Designing a minibinder against a Cryptosporangium flavoprotein

The target is a flavoprotein from Cryptosporangium, or possibly one domain of it.

Target sequence: MSDYLAVVACGSPLAARVHEFATAALDRGWQVRVVATREAMNWVDADAVERVTGVAPLVEQRRPGEPKRFPTPGRVIVCPATFNSINKLATGIMDNYAAGLVCEALSSGTPLTIVPLVSGALWGHPAWAAHLALLQKAGVTLVDVRSGRINDPAPCDDFSREFDPAWLFQ

Starting binder sequence: SAAERDRARQEVVLRLLADLLASARERSDREGGLSESAARNYARVARILIEDYEALGRGDKSYIFNN

The two are predicted to dock like this:
């Protein structure tokens, strides 16, 4: 499965840097596709993504009968991941292309890294800790957006300008 | 208070806008100017940031902080 890595971006300002995450994966020998939620496309530099990977960001659901857009990836990275997207993943909601791809990775045990970018105000939601614990127990590697610390993410209210793409490949 | 929180969030939005402008300058220097598509992308992101700044100033819901 493969030498493909899917970089998935959700709707947060850090999504403007997703082409840098794709570059980091390419530099490490992966074939890369960028997948983005519709909300992420408010931030994503689509031209930069296409320049770096050769393929525009993949956003919309496939229509019935459309072939797969790329081979099932051997690794998936979700960066940034919003409160909304993480909760969907933890509950098995896959109402968009990006969520479906990541839910499939969760189901099959594909190596999956998630970088939460979630405000302190939302971090206190009563279901939040359980959703993170569920994903971590399922084998997801959580990376803290401000420090790169493994499996110890913290809330972030400044949209972490300090994120280092190398932290995705520790 | 809610007003203090909204002002603090407005400061974050202003810093994001400043970072966007710095990024645009760095890209322009590196590439010998901004292409039309790059310039349009920076303008789109700037509009979102400005709109969120104004929403916070009205006490309205922030797009950025509620995602």
């Amino acid at each position: 499965m493969s030498d493909y890595l899917a970089v998935v971006a959700c709707g947060s300002p850090l999504a403007a840097r997703v082409h840098e995450f794709a570059t980091a994966a390419l530099d490490r020998g992966w074939q890369v596709r960028v997948v983005a939620t519709r909300e992420a496309m408010n931030w994503v530099d689509a031209d930069a993504v296409e320049r770096v990977t050769g393929v525009a960001p993949l956003v919309e659901q496939r229509r019935p009968g459309e072939p797969k857009r790329f081979p099932t990836p051997g690794r998936v990275i979700v960066c940034p991941a919003t409160f909304n997207s993480i909760n969907k993943l933890a509950t098995g909601i896959m109402d968009n292309y990006a969520a479906g791809l990541v839910c499939e990775a969760l189901s099959s045990g594909t190596p999956l890294t998630i970088v939460p970018l979630v405000s302190g105000a939302l971090w206190g939601h009563p279901a939040w800790a359980a959703h993170l614990a569920l994903l971590q127990k399922a084998g997801v590697t959580l990376v803290d957006v401000r420090s790169g610390r493994i499996n110890d993410p913290a809330p972030c209210d400044d949209f972490s300008r300090e994120f280092d793409p190398a932290w995705l490949f520790q | 208070s809610a007003a203090e929180r909204d002002r603090a969030r407005q400061e974050v939005v202003l810093r994001l806008l400043a970072d966007l402008l710095a990024s645009a300058r760095e890209r322009s220097d590196r590439e010998g100017g901004l292409s039309e598509s790059a310039a349009r992308n920076y303008a789109r992101v700037a509009r979102i940031l400005i709109e969120d700044y104004e929403a916070l100033g009205r006490g309205d819901k922030s797009y950025i902080f509620n995602n």

All structures and outcomes here come from computer prediction, and none has been tested in the laboratory.

1. The first candidate makes the change V13I in the binder's first helix. It is predicted to bind more weakly than the starting design, which remains the template, the best design so far. Neither side chain touches the target steadily, but the binder shifts and its Tyr63 loses contact with target Asn42 and Trp43. The extra bulk may act indirectly.

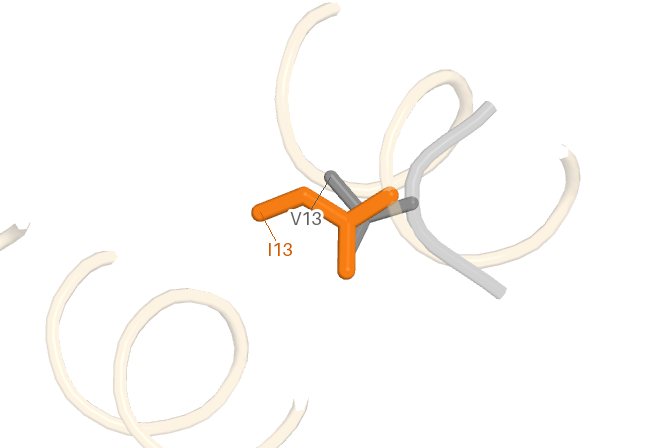
V13I, with no target residue near enough to draw; close-ups show the old side chain in gray, the new in orange and target residues in blue. Only one of the repeated predictions is pictured each time, with dashes for its possible hydrogen bonds; the description keeps to bonds found in a majority of the models.

2. With F65V, in the binder's C-terminal loop, the modelled interaction gets much weaker. The template's Phe65 rests against target Asp157 and Phe159, whereas the valine candidate has no reliable docked position. A short side chain probably cannot replace the ring's broad surface.

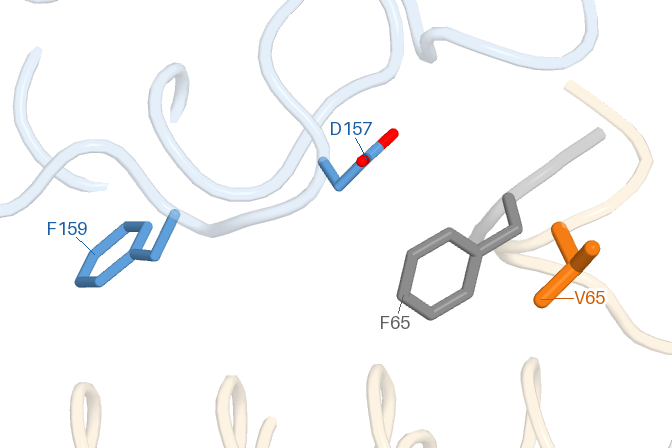
F65V beside target Asp157 and Phe159.

3. E31W, in the first helix, leaves predicted binding about the same. A salt bridge to target Arg51 gives way to packing against Ala48 and Arg51, and some contacts elsewhere disappear. Gains and losses may cancel, and the template keeps Glu31.

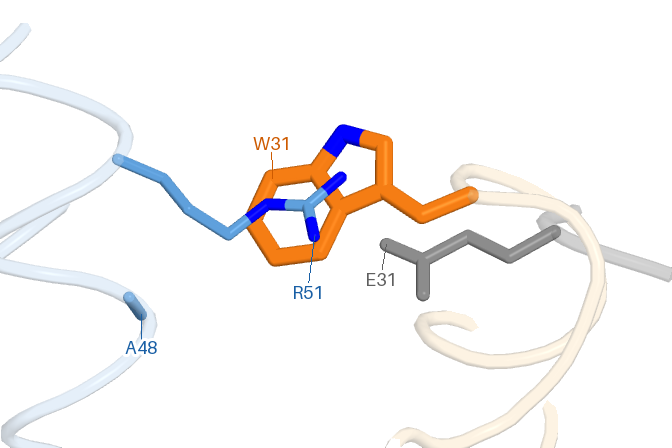
E31W beside target Ala48 and Arg51.

4. The candidate with I48M, in the second helix, is expected to be a weaker binder. Methionine lies against target Asn42 and Trp43 just as isoleucine does, but binder Asn67 loses its backbone hydrogen bond to target Phe83. The stiffer, branched isoleucine may hold the interface in place better.

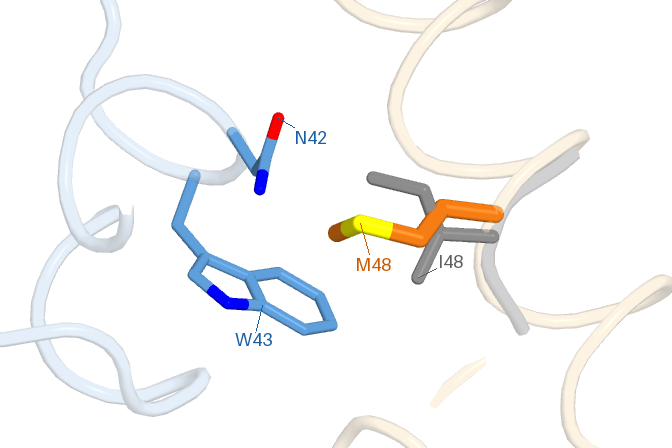
I48M beside target Asn42 and Trp43.

5. V12Y/N41Y alters both helices and is predicted to bind worse. Binder Tyr12 keeps valine's packing on target Asp158 and Phe159 and adds a hydrogen bond to the Phe159 backbone. Binder Tyr41 keeps the contact with target Asp45, reaches Val44 and hydrogen-bonds to the Trp43 backbone. These added contacts do not explain the decline, and neither change can be blamed alone.

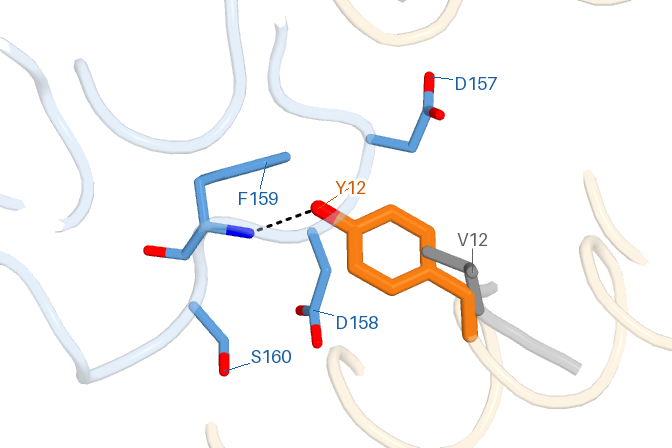
V12Y beside target Asp157, Asp158, Phe159 and Ser160.

6. N67D changes the binder's last residue, and predicted binding becomes far weaker, with no dependable pose. The template's Asn67 hydrogen-bonds to the backbone of target Gly11 and pairs its own backbone with Phe83 and Asn84. Aspartate's side chain cannot donate a hydrogen bond, and its negative charge may be poorly tolerated here.

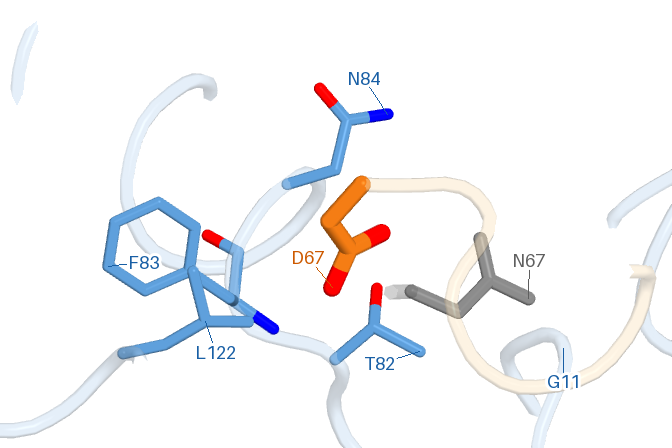
N67D among target Gly11, Thr82, Phe83, Asn84 and Leu122.

7. I48R, in the second helix, weakens the modelled interaction. Arginine still lies against target Trp43 and now hydrogen-bonds to Asn42, but binder Tyr63 loses its hold on both. As with methionine, a long, flexible side chain seems to suit this spot less well than isoleucine.

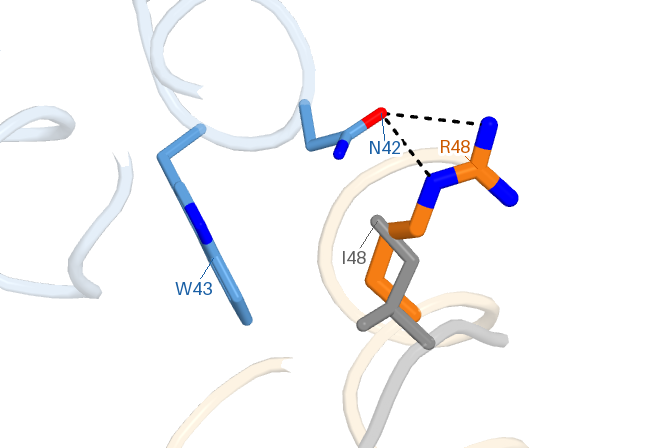
I48R beside target Asn42 and Trp43.

8. Carrying V12F in the first helix, this candidate is predicted to bind much more weakly. Valine fits against target Asp158 and Phe159, while phenylalanine leaves the binder's placement uncertain. Bulk alone is an incomplete explanation, since the Tyr12 candidate still docks.

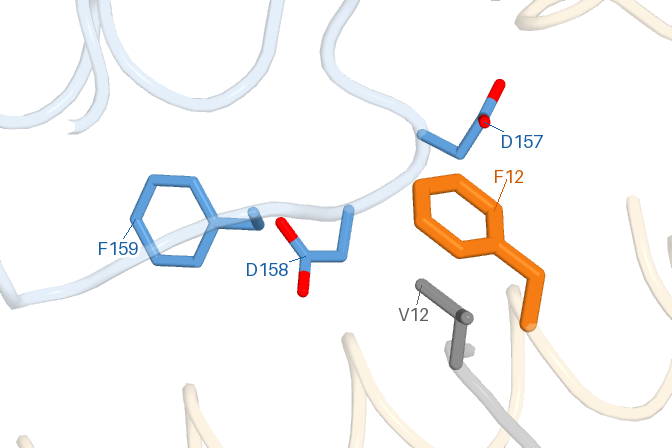
V12F beside target Asp157, Asp158 and Phe159.

9. R44M/Y63H, spanning the second helix and the loop, is expected to give a far weaker binder. In the template, Arg44 hydrogen-bonds to the backbone of target Met41, Asn42 and Val44, while Tyr63 bonds to Asn42 and leans on Trp43. No convincing complex emerges after the changes. Methionine cannot make arginine's bonds and histidine has less reach than tyrosine, so either could be responsible.

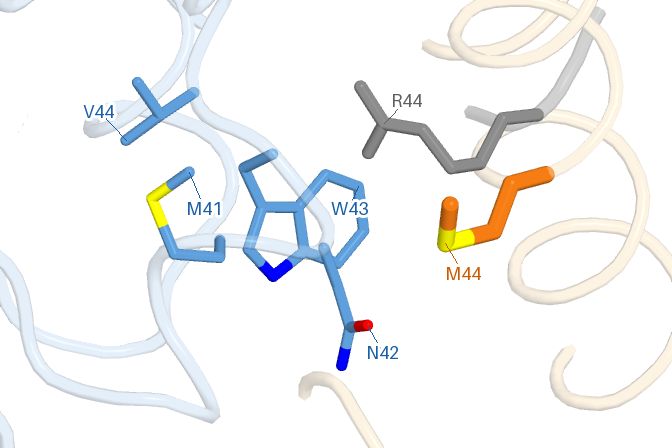
R44M beside target Met41, Asn42, Trp43 and Val44.

10. The loop changes I64V/N67P give a candidate predicted to bind worse. The binder shifts, and its Val64 touches target Asn42 and Trp43 where isoleucine touches Pro13, Trp43 and Phe159. Binder Pro67 makes a backbone hydrogen bond to target Ser119, giving up the bonds to Gly11, Phe83 and Asn84. Proline's missing backbone NH may matter, but its effect cannot be separated from valine's.

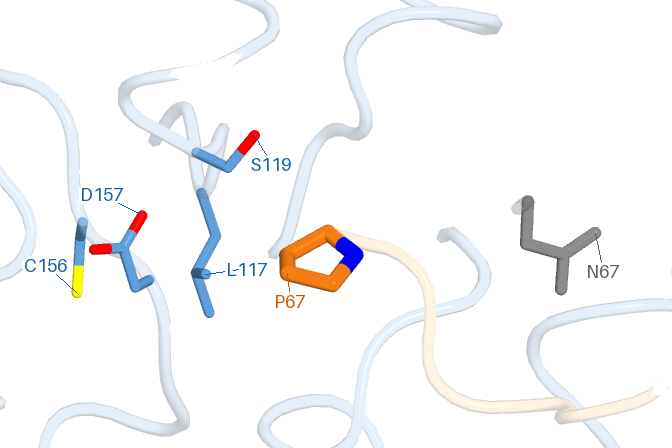
N67P near target Leu117, Ser119, Cys156 and Asp157, with the old binder overlaid on the new pose.

11. With N41D, in the second helix, the binder is predicted to bind more weakly. Asparagine sits against target Asp45, whereas aspartate brings a negative charge close to Asp47. Binder Ser37 also loses its hydrogen bond to Asp47. Repulsion from this acidic patch is the likely cause.

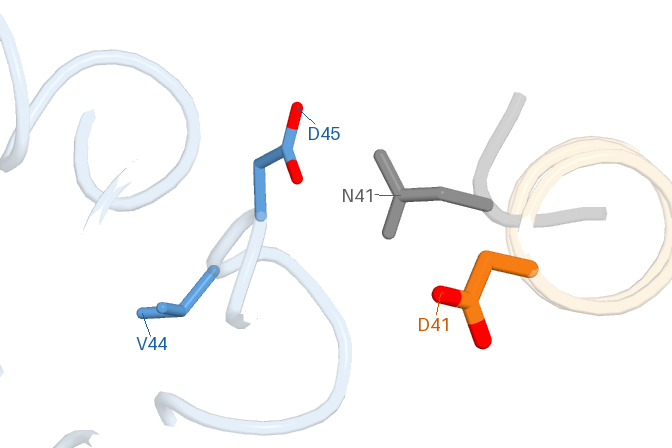
N41D beside target Val44 and Asp45.

12. V12H, in the first helix, makes the modelled interaction far weaker. Valine's packing on target Asp158 and Phe159 is replaced by no trustworthy pose at all. Every candidate with a ring here has fared worse, suggesting that valine's compact shape fits best.

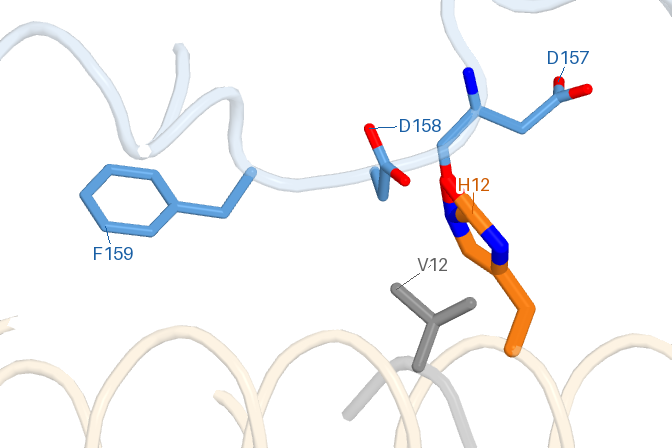
V12H beside target Asp157, Asp158 and Phe159.

13. R15F/I64L, in the first helix and the loop, is predicted to bind much worse. Removing binder Arg15 takes a positive charge away from target Arg161, but the phenylalanine finds no lasting contact. Binder Leu64 touches target Pro13, Trp43 and Phe159, as isoleucine does. The contacts do not account for so large a drop.

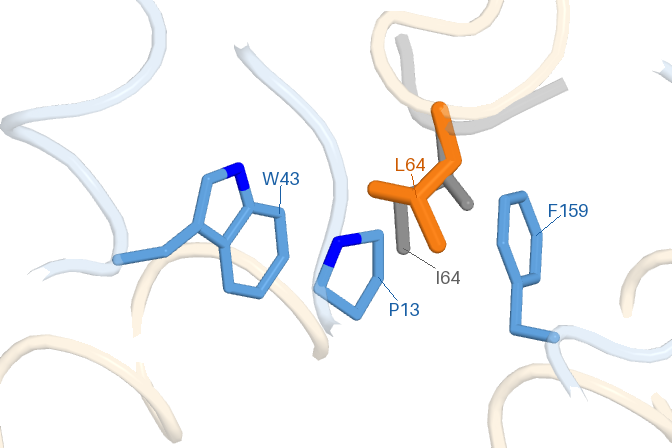
I64L among target Pro13, Trp43 and Phe159.

14. N67Q, at the end of the loop, is predicted to bind more tightly and becomes the new template. Glutamine gives up the hydrogen bond to target Gly11 but packs against Thr82 and keeps the backbone pairing with Phe83 and Asn84. Its longer, neutral side chain may fit better, even though binder Asp19, Tyr63 and Ile64 each lose some packing.

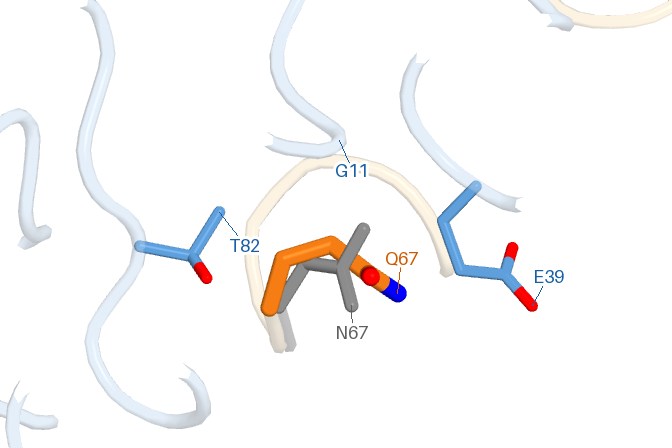
N67Q near target Gly11, Glu39 and Thr82.

15. Adding V12N/I64L, in the first helix and the loop, yields what is expected to be a much weaker binder. In the template, Val12 packs against target Asp158 and Phe159, and Ile64 against Trp43 and Phe159. The candidate has no credible docked arrangement. Both changes disturb the hydrophobic cover on Phe159, and either may be at fault.

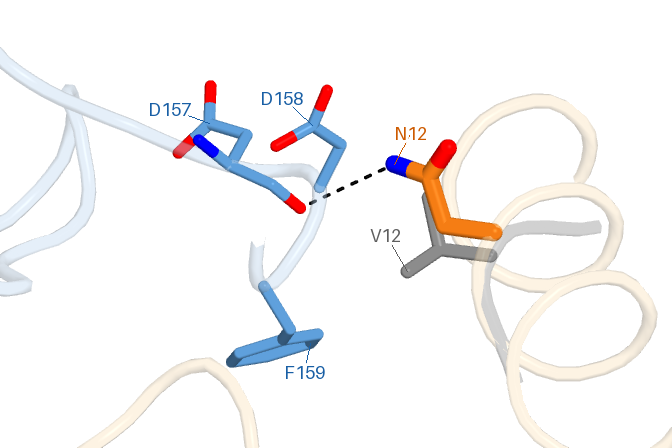
V12N beside target Asp157, Asp158 and Phe159.

16. With N41F, in the second helix, the modelled interaction gets stronger, and the change joins Gln67 in the template. Asparagine now only grazes target Asp45, Ala46 and Asp47, whereas phenylalanine settles against Val44 and Asp45. The ring probably adds packing without bringing charge to the acidic patch. Tyrosine reaches the same residues in candidate 5, where V12Y may mask a benefit.

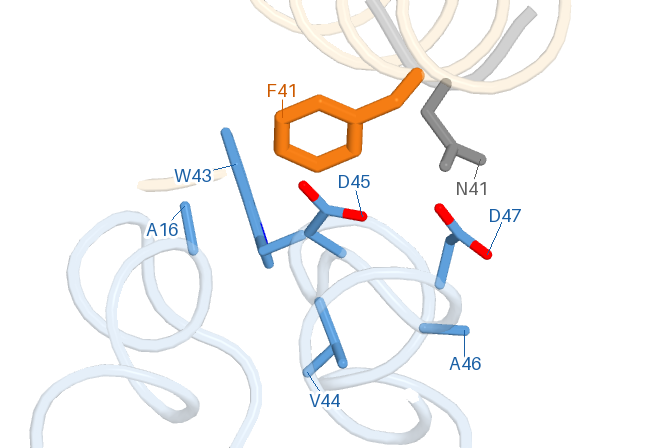
N41F beside target Trp43, Val44, Asp45, Ala46 and Asp47.

17. D52E/F65Y, in the second helix and the loop, is predicted to bind better, and both changes are kept. Binder residue 52 has no stable target contact before or after. Binder Tyr65 preserves the ring's packing on target Asp157 and Phe159 and adds a hydrogen bond to the Asp157 backbone, while Tyr63 loses one to target Glu39. The new bond is a plausible contributor, though neither change is tested alone.

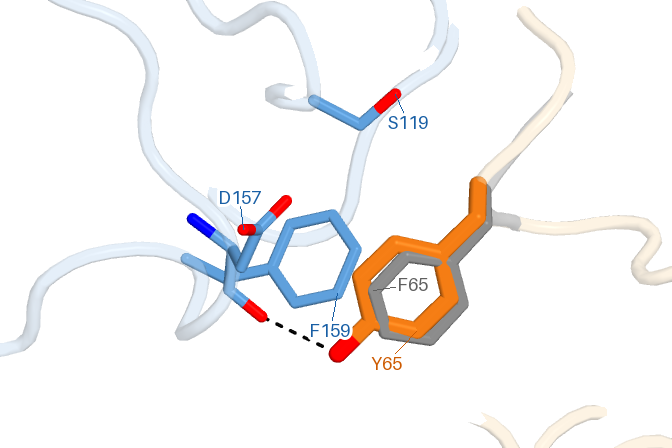
F65Y near target Ser119, Asp157 and Phe159.

The best design overall carries N41F/D52E/F65Y/N67Q. It has a confidently modelled interface and is predicted to bind much more tightly than the starting design.

Final binder sequence: SAAERDRARQEVVLRLLADLLASARERSDREGGLSESAARFYARVARILIEEYEALGRGDKSYIYNQ

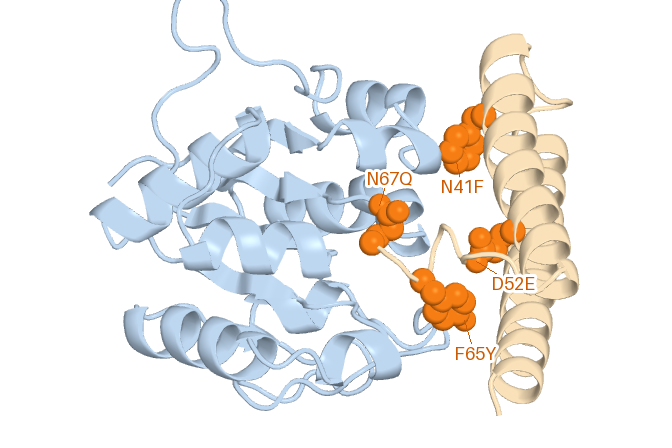
The final complex, with the target in pale blue, the binder in pale orange and side chains that differ from the start as orange spheres.

For this target, the predictions favor a binder that covers two aromatic residues. Target Phe159 is surrounded by the binder's compact Val12, Leu16, Ile64 and a ring at position 65, preferably tyrosine as tested alongside Glu52. Target Trp43 is covered by binder Val45, Leu49, Ile64 and Ile48, where isoleucine does better than longer, flexible side chains. Beside the target's acidic patch, phenylalanine is favored at binder position 41.

Polar contacts complete the modelled interface. Binder Arg44 bonds to the backbone of target Asn42 and Val44, and Tyr63 to Asn42. Binder Asp19 and Arg27 form salt bridges with target Arg161 and Asp45, respectively. At position 67, a neutral glutamine is favored, with its backbone paired to target Phe83 and Asn84.

The predictions argue against negative charge at binder positions 41 and 67, rings at 12, valine at 65, isoleucine at 13, and replacing Arg44 and Tyr63 together.